Engineer: The target is a DUF3168 domain-containing protein from Clostridium: MDIIELVAESLEPLNLDVIYGWYDKNLNDTHITYLEFDNSEGEFANDEATTEEHYITVDLWTKDSSEVTILKKEIKRLLKLGGFFYQDGADQTEPQTDGSILFHITTRWLYEENL

The starting nanobody, numbered sequentially along its chain, is: QVQLVESGGGLVQPGGSLRLSCAASGFTFSSYAMTWVRQAPGKGPEWIAVIWIFGSTRITDSTKGRFTISRDNAKNTLYLQMTSLKPEDTALYYCAKVRDGGGIDDYDYRGPGTQVTVSS

Predicted starting complex, target first:
């Protein structure tokens, strides 16, 4: 199962739109985006790489402040069960022109692929 | 009540093979990452391998290429296939249930273990 599929499978129980890419203004509902933002060779044996390290951002976008804490916890739980290692995160707010507030919750993850 | 019971250990010659099994009950096996840990006499526990719920694995460098972790969710059973065994692999091997939301070394239950002895 490749990493794009693994993120989607891990987050399936949330029953939310999970999209490879970035924020989609045409999705007015709460949704999740993910992207790989770096990769590198990790561990070596006999001067050949035995792992590849993938660095992934998984971002929650919602206008419903009551969902933030619950969904952030569930995203972390589900990704850990899929084999992702939590690195860090950030919670941000983005005022919108219509007066609403967009909550943007960033979580960043490491996945080690065996080669 | 969570129960983990290991089997398949024994005495084997260097270069030999063993397959360890871990029978799980008392929890939804398919919903948790599972790990193998070993402990040699007079030493601390050494993490060997982990398998996550969708089949991704990680194996410690000292056994990579020789040991393979697998699971059969239909049988609630975790496996460790060991090949090219060396005397330094002699230890008590036990499986463990990784804590919900925990890292690979953050387990909340373990079995009593099965002894593997590699000696000529």
């Amino acid at each position: 199962m490749d990493i794009i599929e693994l993120v989607a499978e891990s987050l399936e129980p949330l029953n939310l739109d999970v999209i490879y890419g970035w924020y989609d203004k045409n999705l007015n509902d709460t949704h999740i985006t993910y992207l790989e933002f770096d990769n590198s060779e990790g561990e070596f044996a006999n001067d050949e790489a035995t792992t590849e390290e993938h660095y992934i951002t998984v971002d929650l976008w919602t206008k419903d402040s009551s969902e933030v804490t619950i969904l952030k916890k569930e995203i972390k739980r589900l990704l850990k069960l899929g084999g992702f290692f939590y690195q860090d995160g950030a919670d941000q707010t983005e005022p919108q022109t219509d007066g609403s507030i967009l909550f943007h919750i960033t979580t960043r993850w490491l996945y080690e692929e065996n080669l | 009540q969570v129960q983990l019971v290991e089997s398949g250990g024994g005495l084997v010659q260097p270069g030999g093979s063993l397959r360890l099994s871990c029978a799980a009950s008392g929890f939804t096996f398919s919903s948790y990452a599972m790990t193998w840990v070993r402990q040699a006499p007079g030493k601390g526990p050494e993490w060997i391998a982990v398998i996550w719920i969708f089949g991704s694995t990680r194996i410690t460098d000292s056994t990579k290429g020789r040991f393979t972790i697998s699971r059969d969710n239909a049988k609630n059973t975790l496996y460790l296939q060991m090949t090219s065994l060396k005397p330094e692999d002699t230890a008590l091997y036990y499986c463990a249930k990784v804590r919900d939301g925990g890292g690979i070394d953050d387990y909340d239950y373990r079995g009593p273990g099965t002894q593997v002895t590699v000696s000529s």

Analyst: All structures and binding outcomes here are computed predictions, not measurements.

Engineer: In the binder's CDR2, Phe54 rests against target helix residues Leu6, Glu9 and Ser10. What does F54T do?

Analyst: The mutant ranks far worse than the starting design, which remains the running best. No reliable pose emerges. Threonine is probably too small to cover the helix as the phenyl ring does.

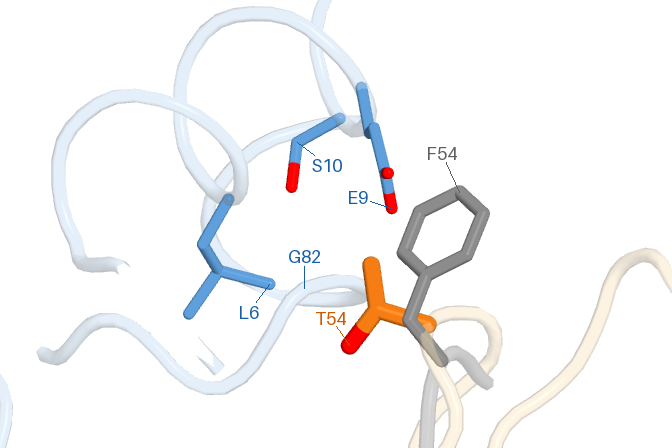
F54T beside target Leu6, Glu9, Ser10 and Gly82, with the old side chain gray, the new one orange and target residues blue. Each close-up shows one of several predicted models, with close polar atoms joined by dashes; a bond that most other predictions lack is treated as absent in the text.

Engineer: Also in CDR2, Trp52 touches target Leu81, Gly82, Gly83 and Phe85, while Ile53 meets target Leu81 through packing and a backbone-to-backbone hydrogen bond. What about W52F/I53L?

Analyst: It comes out far behind in the prediction, with no dependable placement. A smaller ring may cover less surface, and leucine's different branching may fit less well, but the replacements cannot be judged separately.

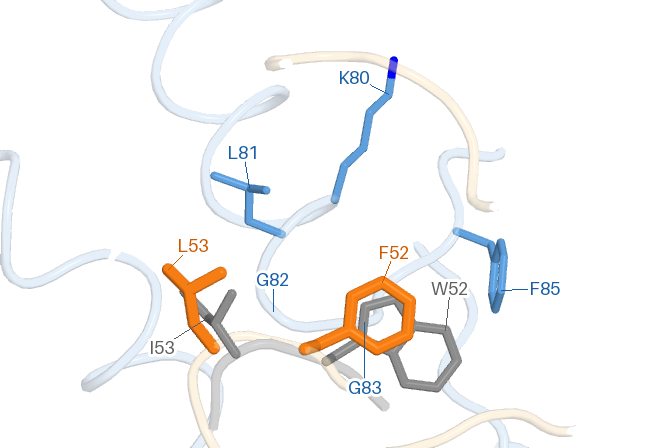
W52F/I53L with target Lys80, Leu81, Gly82, Gly83 and Phe85.

Engineer: And W52Y alone, changing the ring that lies over target Gly82 and Gly83?

Analyst: That ranks worse, and its pose is uncertain. Glycines leave the backbone accessible to a flat side chain, and tryptophan's broad indole plausibly covers it better than tyrosine's single ring.

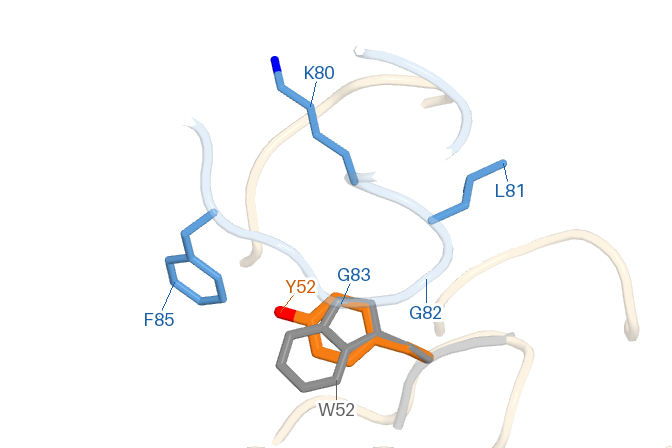
W52Y near target Leu81, Gly82, Gly83 and Phe85.

Engineer: Binder Phe54 has an acidic partner in target Glu9, alongside Leu6 and Ser10. How does F54K fare?

Analyst: It is predicted to diminish binding sharply. Without a trustworthy pose, there is no evidence of a salt bridge to Glu9. A flexible, charged chain seems a poor substitute for aromatic packing.

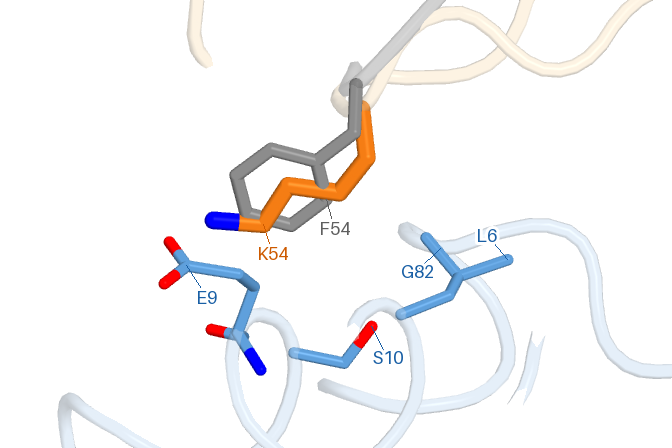
F54K laid onto the earlier design's pose, with target Leu6, Glu9, Ser10 and Gly82.

Engineer: W52Q puts an amide where the indole meets target Leu81, the glycines and Phe85. What happens?

Analyst: The modelled interface deteriorates badly, and the binder cannot be placed with confidence. Glutamine can donate a hydrogen bond, as tryptophan can, but the large flat face is probably what matters.

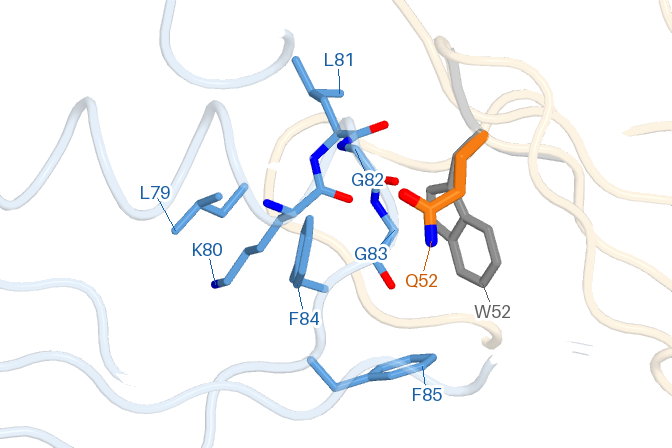
W52Q overlaid on the earlier design's pose, with target residues Leu79 through Phe85.

Engineer: Ser56 in CDR2 touches target Tyr111, on a strand, and hydrogen-bonds to it. What does S56N give?

Analyst: This mutant ranks better and becomes the running best. Asn56 keeps a hydrogen bond to Tyr111 and adds one to the backbone of target Gly82. Elsewhere, binder Phe54 gains contact with target Met1 and Gly82, while binder Thr57 loses its side-chain hydrogen bond to target Asn114. The longer amide likely reaches target backbone that serine cannot.

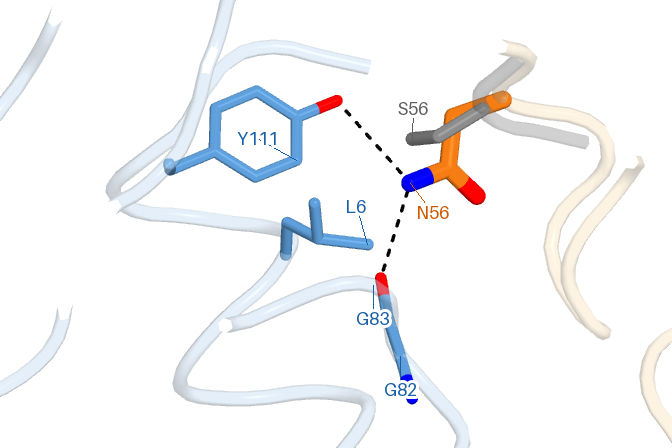
S56N among target Leu6, Gly82, Gly83 and Tyr111.

Engineer: Ala33, in CDR1, has no consistent contact with the target. What about adding A33P?

Analyst: The modelled interface improves, so the running best now carries A33P/S56N. Pro33 sits against target Leu81. Its nonpolar ring suits a leucine neighbour and may also stiffen the binder's loop.

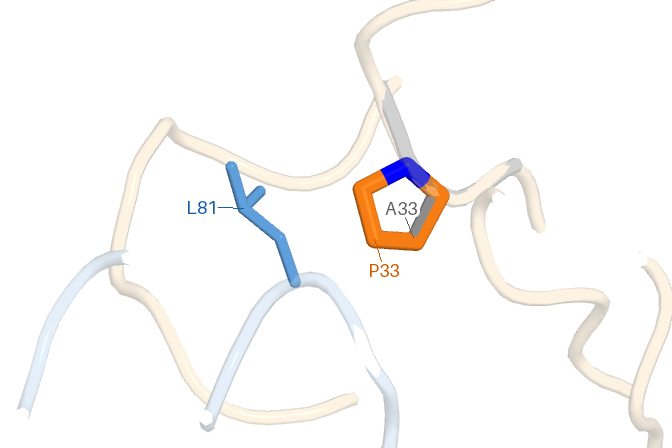
A33P beside target Leu81.

Engineer: On this background, binder Phe54 touches target Leu6, Glu9, Ser10 and Gly82. How does F54K do here?

Analyst: It falls far behind the running best in the prediction, again without a credible pose. The replacements at 33 and 56 apparently cannot make up for losing the ring.

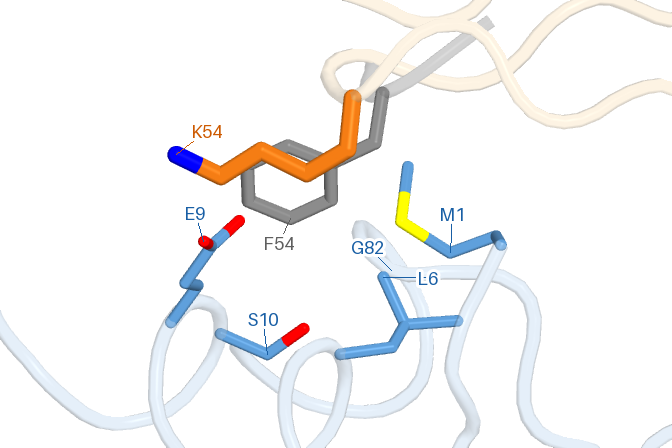
F54K with target Met1, Leu6, Glu9, Ser10 and Gly82.

Engineer: F54V/R58L changes that same ring along with CDR2's Arg58, which forms a salt bridge with target Glu112. What is the result?

Analyst: The pair is expected to hurt greatly. Val54 touches target Met1, Leu6 and Glu9 but not Ser10 or Gly82, and Leu58 meets Glu112 without pairing charges. Binder Trp52 loses target Phe85, and framework Lys64 loses its salt bridge to target Glu43. New contacts form with target Leu6 and Thr50, from binder Asn56 and the framework respectively. Blaming the missing ring would fit the other mutants at 54, though R58L may contribute.

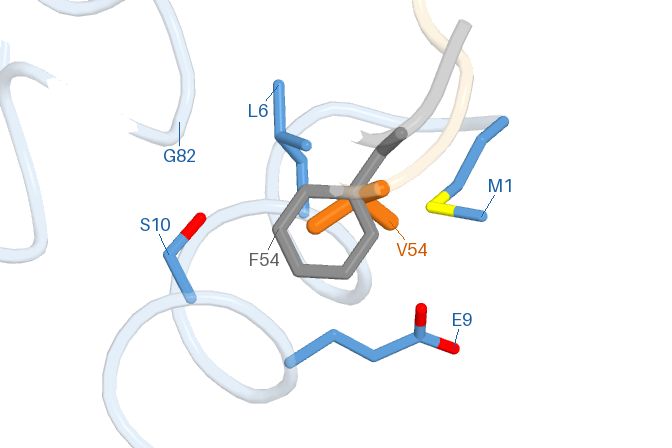
F54V with target Met1, Leu6, Glu9, Ser10 and Gly82.

Engineer: In the running best, Trp52 covers target Gly82, Gly83 and Phe85. What does W52Y do in this setting?

Analyst: It ranks worse. Tyr52 stays over the glycines but loses Phe85, which binder Arg58 now touches. Tyrosine seems to supply part of the flat surface without the indole's full span.

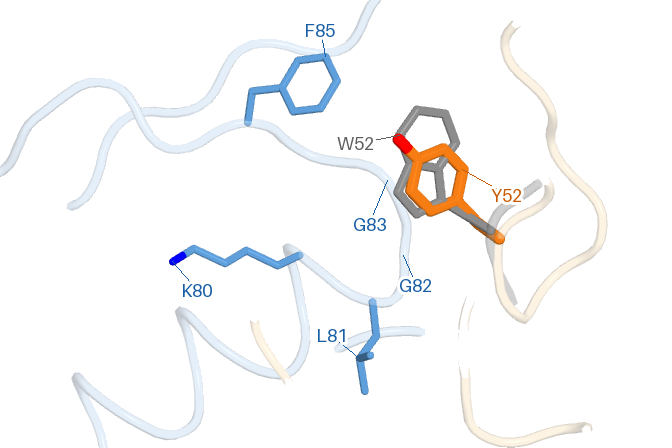
W52Y alongside target Leu81, Gly82, Gly83 and Phe85.

Engineer: Binder Asn56 hydrogen-bonds to target Tyr111 and the Gly82 backbone. What if N56S restores serine while Pro33 stays?

Analyst: Predicted binding drops steeply. Ser56 touches and hydrogen-bonds to Tyr111, but the Gly82 bond is gone, which suggests that the amide's reach matters. The contacts do not explain why this loss is larger than the earlier gain.

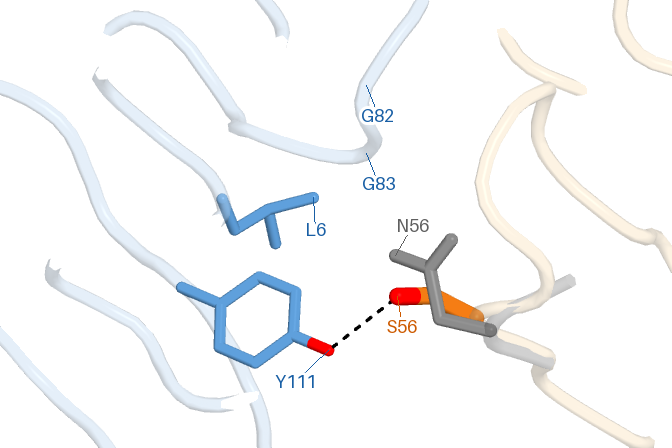
N56S among target Leu6, Gly82, Gly83 and Tyr111.

Engineer: And N56R, putting a longer, charged side chain where the amide links target Gly82 and Tyr111?

Analyst: The modelled interface deteriorates severely. Arg56 leans on Tyr111 but makes neither hydrogen bond. Binder Arg58 gains contact with target Phe85, while binder Ile53 loses its backbone bond to target Leu81. Arginine may be bulky enough to unseat the loop, so reach alone seems insufficient.

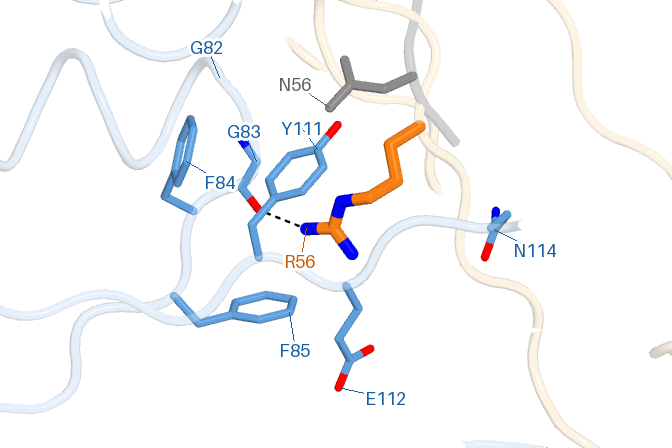
N56R with target Gly82, Phe85, Tyr111, Glu112 and Asn114.

Engineer: F54Q offers a neutral amide where the ring meets target Leu6, Glu9, Ser10 and Gly82. How does it compare?

Analyst: It ranks far worse. Of those partners, Gln54 retains only Leu6, which binder Asn56 now also touches. Binder Lys64 trades its salt bridge with target Glu43 for a hydrogen bond to the target's Thr50 backbone. Like threonine, lysine and valine, glutamine probably lacks the breadth to span this patch.

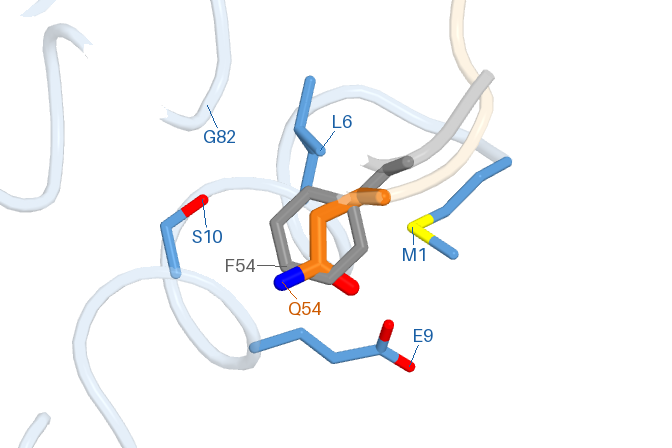
F54Q near target Met1, Leu6, Glu9, Ser10 and Gly82.

Engineer: What about W52D, placing an acid where the indole contacts target Gly82, Gly83 and Phe85?

Analyst: That is predicted to diminish binding greatly and yields no reliable pose. Aspartate offers little packing surface, and burying its charge there would likely be costly.

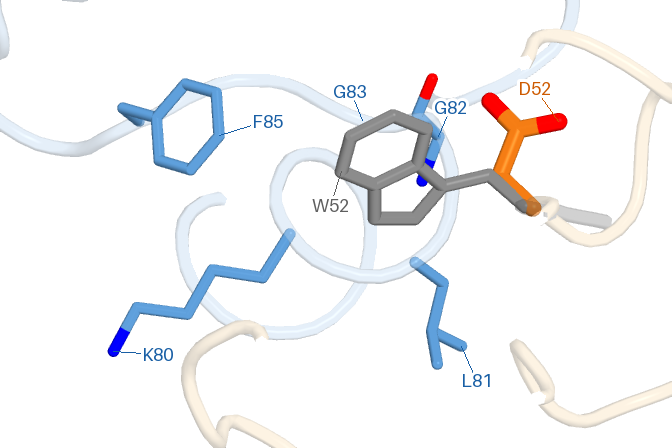
W52D laid onto the earlier design's pose, with target Lys80, Leu81, Gly82, Gly83 and Phe85.

Engineer: Binder Arg58 pairs with target Glu112, and the backbone of Gly101 in CDR3 hydrogen-bonds to target Lys80. What does R58N/G101E do?

Analyst: It ranks about level, so the running best stays A33P/S56N. Asn58 only grazes target Phe85 and Glu112. Glu101 keeps the backbone bond and adds packing against target Arg77, and binder Thr57 regains its side-chain bond to target Asn114. Either the Arg58 salt bridge is dispensable or the gains offset its loss.

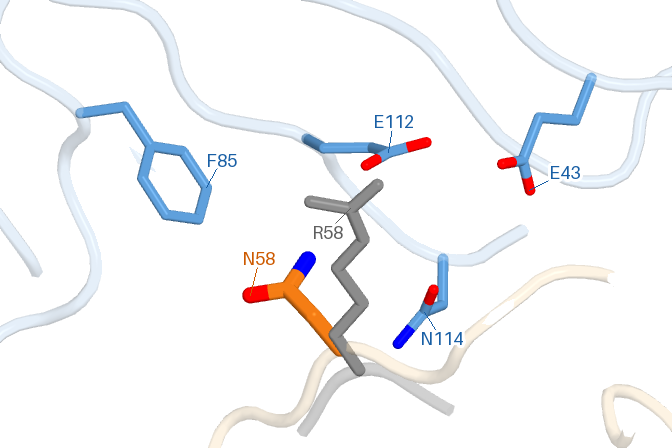
R58N with target Glu43, Phe85, Glu112 and Asn114.

Engineer: Thr57 in CDR2 hydrogen-bonds through its backbone to target Asn114, and Gly103 in CDR3 has no lasting target contact. How does T57F/G103D fare?

Analyst: It comes out ahead in the prediction and becomes the running best. Phe57 keeps the backbone bond and also lies against Asn114, while Asp103 forms a salt bridge with target Lys80. Binder Asn56 now rests on target Tyr111, its hydrogen bonds moving from target Gly82 and Tyr111 to the backbones of Glu112 and Asn114. Added packing and charge pairing could both help, but neither replacement is tested alone.

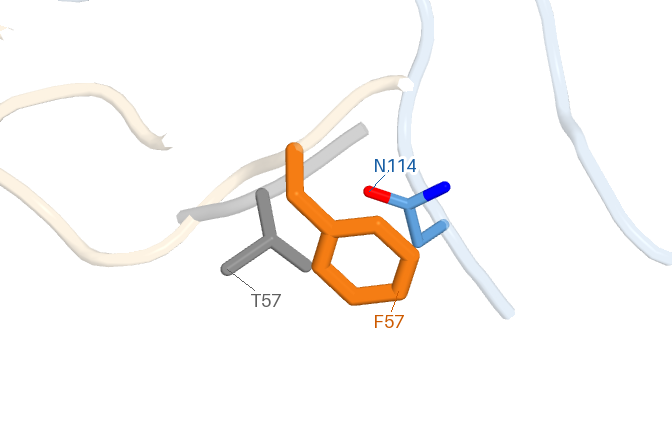
T57F beside target Asn114.

Engineer: Which design is best overall?

Analyst: A33P/S56N/T57F/G103D, which ranks far better than the start and has a confidently predicted interface: QVQLVESGGGLVQPGGSLRLSCAASGFTFSSYPMTWVRQAPGKGPEWIAVIWIFGNFRITDSTKGRFTISRDNAKNTLYLQMTSLKPEDTALYYCAKVRDGGDIDDYDYRGPGTQVTVSS

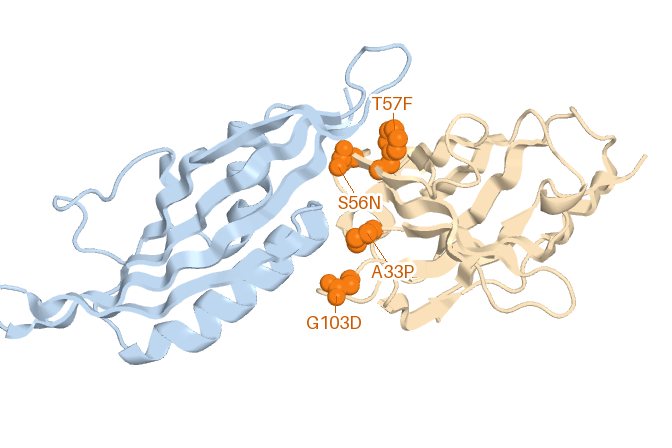
The whole final complex, with the target pale blue, the binder pale orange and side chains that differ from the start as orange spheres.

Engineer: What does this target want from a binder?

Analyst: The predictions favor an aromatic core in CDR2: tryptophan at 52 over target Gly82, Gly83 and Phe85, and phenylalanine at 54 across target Leu6, Glu9, Ser10 and Gly82. Between them, binder Ile53 bonds to the backbone of target Leu81, a residue that the favored proline at 33 also touches. At binder position 56 they prefer asparagine, a compact amide able to reach target backbone.

Around that core, the best model pairs charges: binder Asp100 with target Arg77, Asp103 with target Lys80, Lys64 with target Glu43, and Arg58 with target Glu112, though Arg58 may be replaceable. Binder Phe57 and Asp103 are supported only as a pair.

The predictions argue against serine or arginine at 56 and against every nonaromatic replacement tried at 52 or 54. At 52, even tyrosine is expected to fall short of tryptophan.